# Side-chain swaps in a nanobody against a Hymenobacter Sel1 repeat family protein

Target, a Sel1 repeat family protein from Hymenobacter: MKIWIYYIVEAEKIEIYNRYLSLIRSAAYSGNHRAQFELALHYEEFNFFGLNMNYNRRKAMYWYKKACEGNIADACNNLATCYNSEEKKEEAMAFYKKAINLGSILAKKNLRGLL

Starting nanobody, numbered sequentially along the chain: EVQLVESGGGLVQPGGSLRLSCAASGRTDGIFIMAWFRQAPGQEREFVAGIIGSVGLPLYADSVRGRFTNSRDNSKNTLYLQMNSLRAEDTAVYYCAATTRRRNLDPRDPDDYEYWGQGTLVTVSS

Structure prediction before any mutation:
């Protein structure tokens, strides 16, 4: 049954992603800063299968902040972008500068866009 | 650019073990998924095993689950495949693959991988 096969394939993808999500959540709550960054991305992006399951800007910012405190450069950049989208330019500039100091190339471009 | 170099292939008896290595070099910090694929003569390239994300979620094809183990050393530049209880049907060229994509991909689909090694031959003699 063609519809039946479609649902089996979709369920398998959801199961794989949920296993990934379970591991990054556990690692993020245990203080793993790279997992905190990946968890923040989960709340801002489609999953790797292209399914948008849990978009939440507020949760994304929380986890970007945790990862940035652990000196994950791209987390600081993405947190700054979130502040910029909230029209908080001073906070955005500060976190872009931190990201630049940590080696983020993208933050250099984004900071120029504010100036 | 990422370069991938496989090693560890060879001839082994059924029931034997072999360990493959994949050394990644170049701009490796953007890699999201590394995986092993294999191709037997006359067959399509098929997924064997993968490691997803910074946490290293392992994913296995059903045909190798319980017999093969993916692992990664403390540096994320080298991927290993421990192959136990080898069978004649495991005979193939084994390829290491990597991708920097984080979305709109299936970790089991070879078309979604950007970087490929040249392969290492594994022969399980009958």
């Amino acid at each position: 049954m063609k519809i039946w096969i479609y649902y089996i394939v979709e369920a398998e993808k959801i199961e794989i992603y949920n296993r990934y999500l379970s591991l990054i959540r556990s690692a993020a709550y245990s203080g793993n800063h790279r997992a905190q960054f990946e968890l923040a991305l989960h709340y801002e992006e489609f999953n790797f299968f292209g399914l948008n399951m849990n978009y939440n800007r507020r949760k994304a910012m929380y986890w970007y902040k945790k990862a940035c405190e652990g000196n994950i450069a791209d987390a600081c950049n993405n947190l700054a972008t979130c502040y910029n989208s909230e029209e908080k330019k001073e906070e955005a500039m500060a976190f872009y500068k931190k990201a630049i100091n940590l080696g983020s190339i993208l933050a250099k471009k984004n900071l120029r866009g504010l100036l | 650019e990422v370069q991938l170099v496989e090693s560890g292939g060879g001839l082994v008896q059924p029931g034997g073990s072999l360990r493959l290595s994949c050394a990644a070099s170049g701009r490796t910090d953007g890699i999201f998924i590394m995986a092993w694929f294999r191709q037997a003569p006359g067959q399509e390239r098929e997924f064997v095993a993968g490691i997803i994300g910074s946490v290293g979620l392992p994913l296995y094809a059903d045909s190798v689950r319980g017999r093969f183990t993916n692992s990664r050393d403390n540096s994320k530049n080298t991927l290993y495949l421990q192959m136990n209880s080898l069978r004649a049907e495991d005979t193939a060229v084994y390829y290491c693959a990597a991708t920097t994509r984080r979305r709109n991909l299936d970790p089991r689909d070879p078309d979604d991988y950007e970087y490929w090694g040249q392969g290492t031959l594994v022969t399980v003699s009958s």

All structures and effects described here are computed, and none has been measured experimentally.

## F32T

Benchmarked against the parent sequence (the best design so far, here the starting one), the F32T variant ranks far lower for predicted binding. The binder's Phe32, in CDR1, rests against target Tyr20 and Phe48. With threonine, no reliable complex emerges, which suggests that a small polar side chain cannot replace the ring between these aromatics.

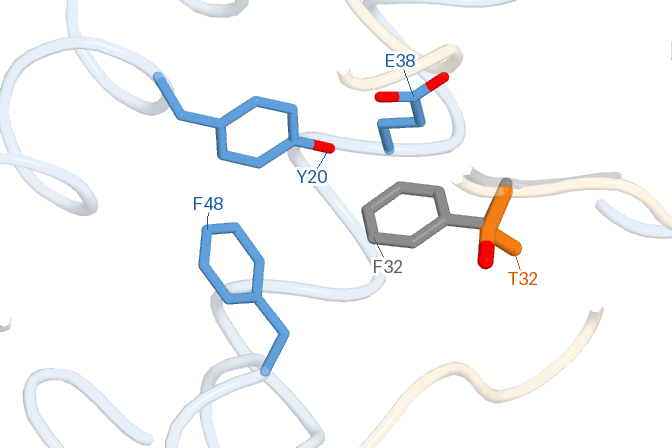
F32T overlaid on the parent pose near target Tyr20, Glu38 and Phe48, with the old side chain gray, the new one orange and target residues blue. Dashes in these pictures mark polar contacts in a single prediction; a bond that most other predictions lack is treated as absent in the text.

## I52Y

The I52Y variant is predicted to bind much less tightly than the parent. Ile52 in CDR2 also meets target Tyr20 and Phe48. Tyrosine leaves the binding mode uncertain, perhaps because its longer, rigid side chain does not fit the space.

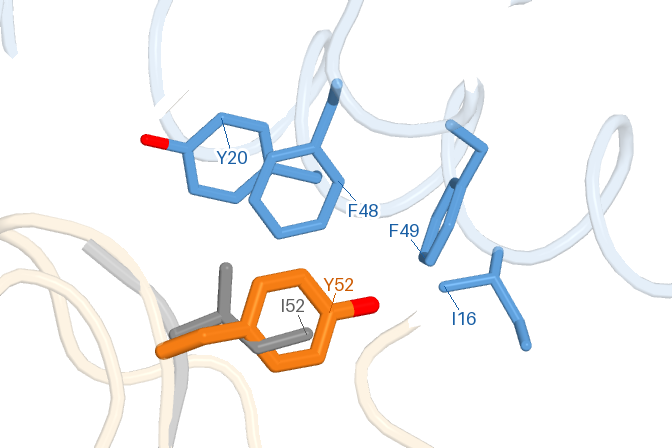
I52Y beside target Ile16, Tyr20, Phe48 and Phe49.

## L105R

In the predictions, L105R seems to matter little for binding. Leu105 in CDR3 touches target Phe48 with its side chain and also forms a backbone-to-backbone hydrogen bond with it. Arginine loses the packing but keeps the bond, so the main chain probably makes the important contribution. The parent keeps leucine.

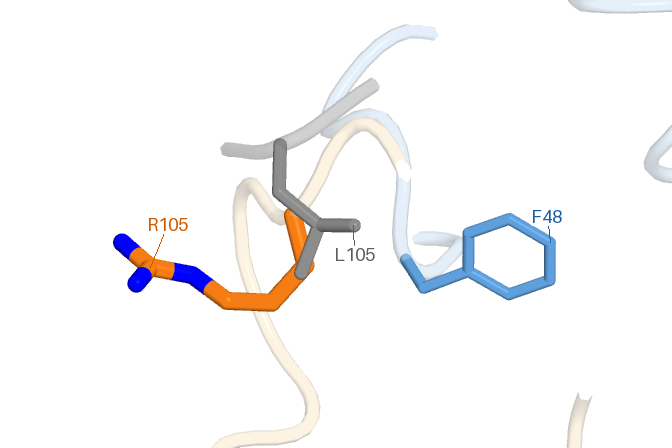
L105R beside target Phe48.

## P107W

The P107W variant's affinity is estimated to be far below the parent's. Pro107 in CDR3 lies against target Phe48 and Phe49, whereas tryptophan yields no dependable pose. Its bulk may be excessive, or the loop may need proline's constrained backbone.

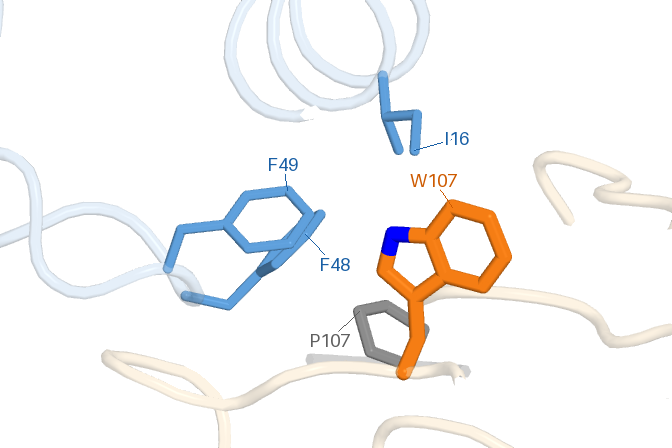
P107W overlaid on the parent pose near target Ile16, Phe48 and Phe49.

## L57A/P107L

Set against the parent, L57A/P107L ranks far lower for predicted binding. Leu57 in CDR2 covers target Arg19, Tyr20 and Leu23, a surface too broad for alanine, while the second swap again removes the CDR3 proline. The variant cannot be placed confidently, and either change could be responsible.

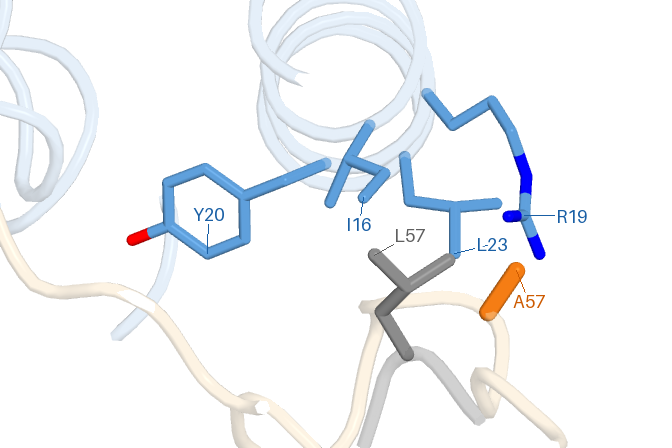
L57A overlaid on the parent pose near target Ile16, Arg19, Tyr20 and Leu23.

## G53I/L57H

The complex with G53I/L57H is modelled as much weaker than the parent's. Gly53 in CDR2 only grazes target Tyr20 and Glu38, and isoleucine might crowd them. Histidine puts a polar ring on the largely hydrophobic patch under binder Leu57. With no trustworthy pose and both swaps made together, the cause remains open.

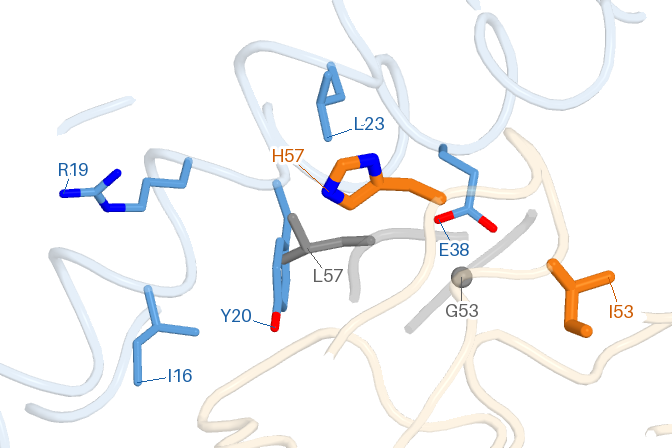
G53I and L57H near target Ile16, Arg19, Tyr20, Leu23 and Glu38.

## L59F

L59F appears to hurt predicted binding. The new CDR2 phenylalanine contacts target Ile16, as leucine does, but the surroundings shift. Binder Asn104 gains a backbone hydrogen bond with target Asn47, while binder Pro58 loses its backbone bond to target Arg19 and binder Asp106 leaves target Phe49. The larger ring may nudge the nanobody into a poorer fit.

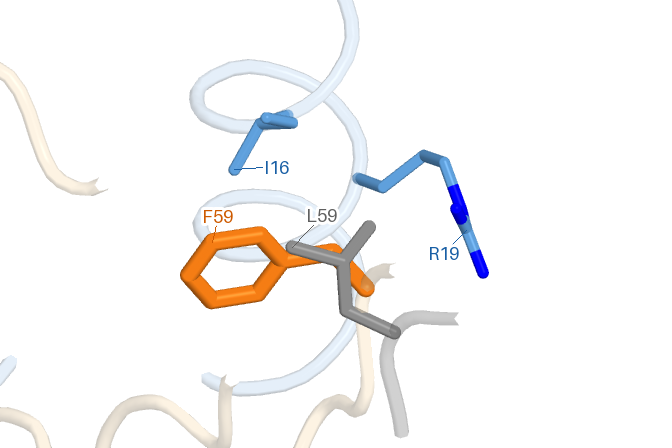
L59F beside target Ile16 and Arg19.

## S54Q/D106L

Estimated affinity for S54Q/D106L falls far below that of the parent. Ser54 in CDR2 sits against target Arg34 and hydrogen-bonds to target Glu38 through both side chain and backbone, and Asp106 in CDR3 touches target Phe49. The variant has no convincing pose, and the effects of the two swaps cannot be separated.

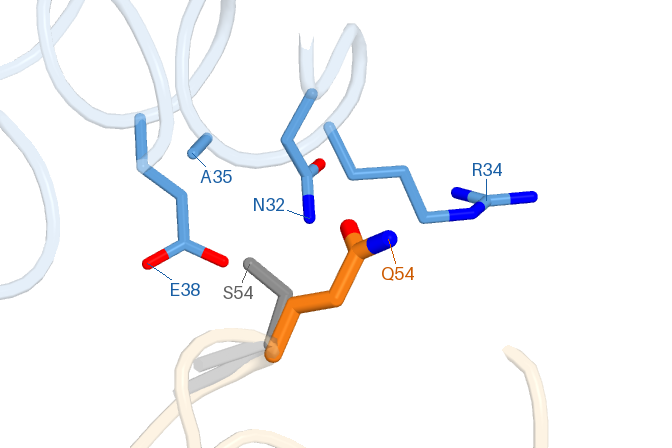
S54Q overlaid on the parent pose near target Asn32, Arg34, Ala35 and Glu38.

## S54E

Compared with the parent, S54E ranks about equally for predicted binding. Glutamate gives up serine's hydrogen bonds to target Glu38 but still lies against target Arg34. Attraction to that positive residue might offset the loss, although no salt bridge is seen. Serine stays in the parent.

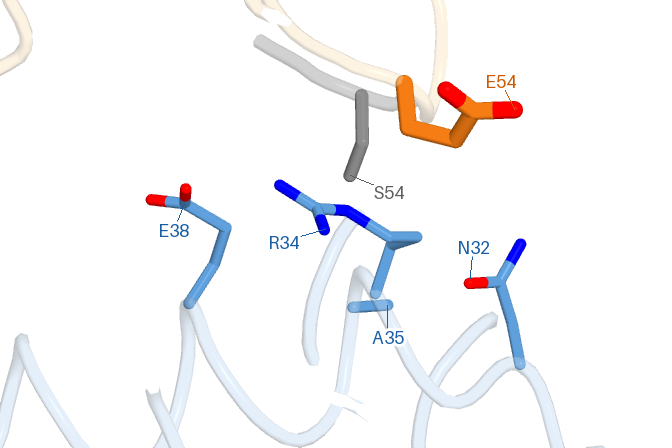
S54E beside target Asn32, Arg34, Ala35 and Glu38.

## S54N

The S54N variant is expected to bind far less tightly than the parent. Asparagine could in principle replace serine's hydrogen bonds to target Glu38, yet no reliable pose results. Since the larger glutamate is tolerated, size alone is not the reason, and the contacts leave the difference unexplained.

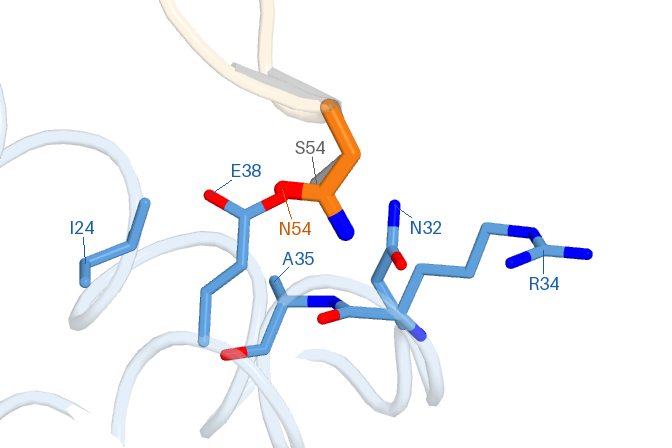
S54N overlaid on the parent pose near target Ile24, Asn32, Arg34, Ala35 and Glu38.

## V55Y/R108H

Together, V55Y and R108H seem to harm predicted binding severely. Val55 in CDR2 nestles against target Tyr20, Leu23 and Ile24, and Arg108 in CDR3 forms a salt bridge with target Glu12. The variant's placement is uncertain. Crowding by tyrosine and loss of the charge pair with a mostly neutral histidine are both plausible causes.

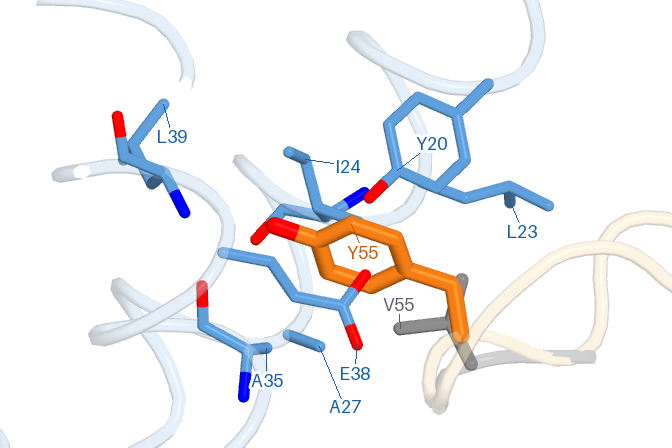
V55Y overlaid on the parent pose near target Tyr20, Leu23, Ile24 and Ala27.

## L57F/R102H

The affinity of L57F/R102H is estimated to be higher than the parent's. Phe57 covers target Arg19, Tyr20 and Leu23, as leucine does. His102 in CDR3 keeps arginine's contact with target Leu41 and adds a backbone hydrogen bond with target Phe48.

Elsewhere, the backbone of binder Asp29 bonds to target Arg34 and binder Ser54 bonds to the backbone of target Ala35, while the link from binder Pro58 to target Arg19 disappears. Neither swap can be credited alone, and both pass into the new parent sequence.

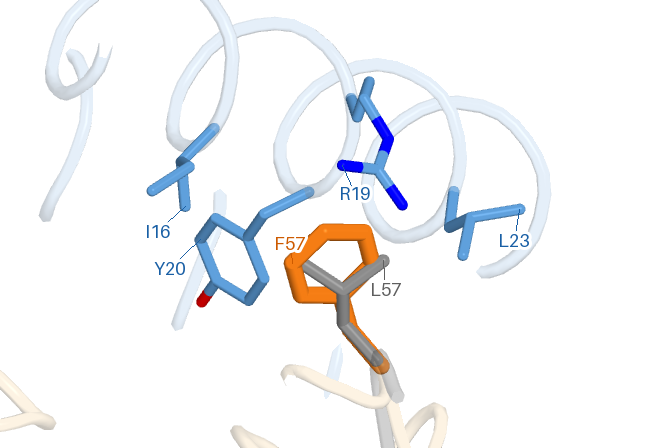
L57F beside target Ile16, Arg19, Tyr20 and Leu23.

## V55L

Benchmarked against this new parent, V55L ranks about the same for predicted binding. Leucine retains valine's contacts with target Leu23 and Ile24 and also reaches target Ala27. However, the recently gained hydrogen bonds from binder Asp29 and Ser54 are lost, possibly cancelling the benefit. Valine is retained.

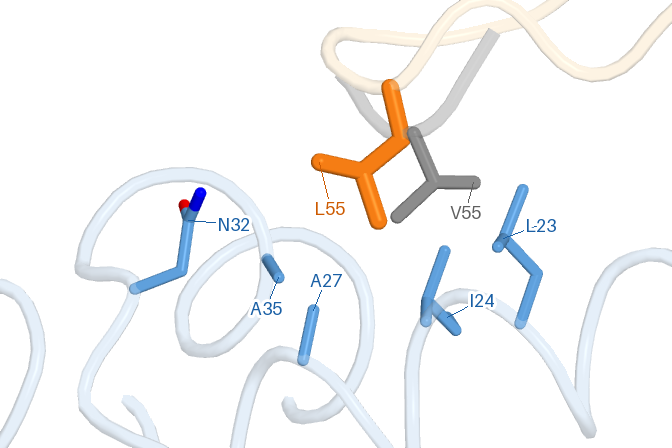
V55L beside target Leu23, Ile24, Ala27, Asn32 and Ala35.

## F57M

The F57M variant is predicted to bind more tightly than the parent. Methionine touches the same target residues as phenylalanine, Arg19, Tyr20 and Leu23, so the contacts do not explain the gain. Its flexible hydrophobic chain may follow that surface more closely. Met57 joins His102 in the parent sequence.

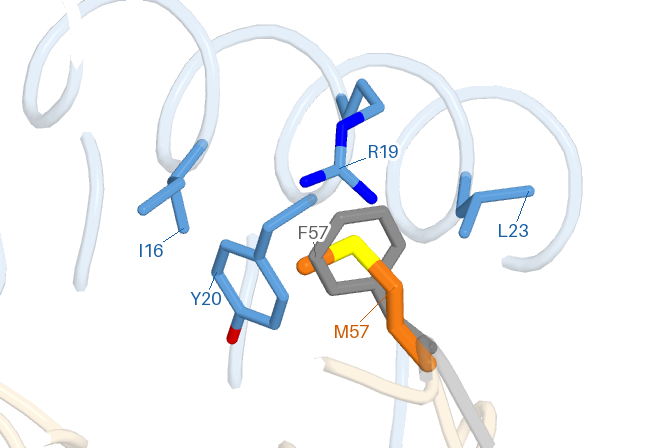
F57M beside target Ile16, Arg19, Tyr20 and Leu23.

## P58E/R103L

P58E/R103L appears to weaken predicted binding. Both original residues only skim the target. Glu58 in CDR2 now makes a backbone hydrogen bond to target Arg19, and Leu103 in CDR3 settles against target Phe46 and Asn47, but binder Ile52 loses contact with target Phe48. Gains at the edge may not repay a loss at the centre, though neither swap is tested alone.

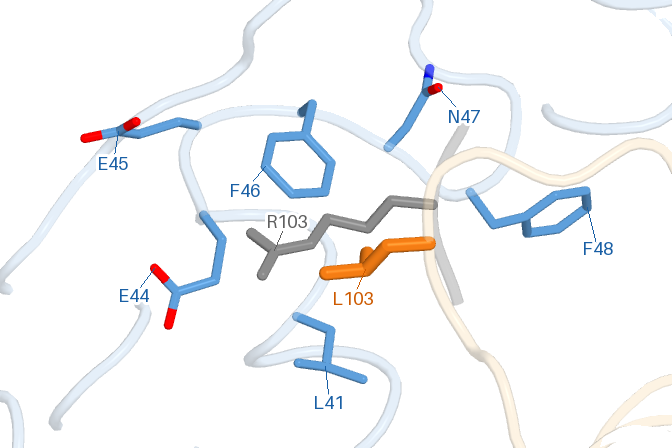
R103L beside target Leu41, Glu45, Phe46, Asn47 and Phe48.

## G53H/S54R

Affinity for G53H/S54R is estimated to be far lower than the parent's, and no credible pose is found. Histidine adds bulk where binder Gly53 brushes target Tyr20 and Glu38. Arginine replaces the serine bonded to target Ala35 and Glu38 and brings a positive charge near target Arg34. Either could disrupt CDR2.

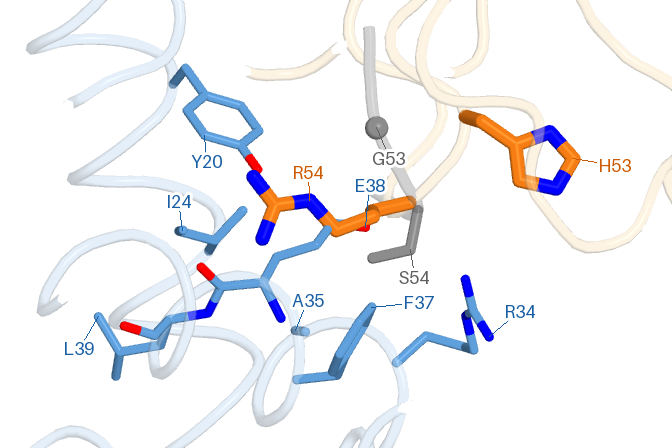
G53H and S54R overlaid on the parent pose near target Tyr20, Arg34, Ala35 and Glu38.

## What this target wants from a binder

The best design overall is L57M/R102H relative to the start. It ranks far higher than the starting nanobody for predicted binding, with a moderately confident interface.

Final sequence: EVQLVESGGGLVQPGGSLRLSCAASGRTDGIFIMAWFRQAPGQEREFVAGIIGSVGMPLYADSVRGRFTNSRDNSKNTLYLQMNSLRAEDTAVYYCAATTRHRNLDPRDPDDYEYWGQGTLVTVSS

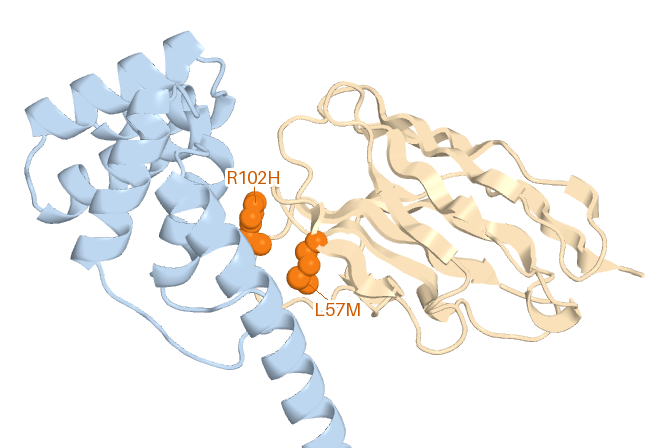
The final complex, with the target pale blue, the binder pale orange and side chains that differ from the start as orange spheres.

The predictions favor a closely fitted hydrophobic surface over target Tyr20, Phe48 and Phe49, built from an aromatic ring at binder position 32, a compact isoleucine at 52 and proline at 107. Along the target helix bearing Ile16, Arg19, Leu23 and Ile24, they favor valine or leucine at binder position 55, methionine over phenylalanine at 57, and leucine over phenylalanine at 59.

Around this core, binder Ser54 hydrogen-bonds to target Ala35 and Glu38, although glutamate scores comparably as a replacement. The backbones of binder Asn104 and Leu105 pair with target Phe48, and position 105 also accepts arginine. Binder His102 on target Leu41 and the salt bridge from binder Arg108 to target Glu12 are reasonable to keep, though neither is tested in isolation.

The predictions argue against threonine at binder position 32, large aromatics at 52 or 107, and asparagine at 54. Replacing Gly53 or putting tyrosine at 55 also looks risky, but that evidence comes only from paired swaps.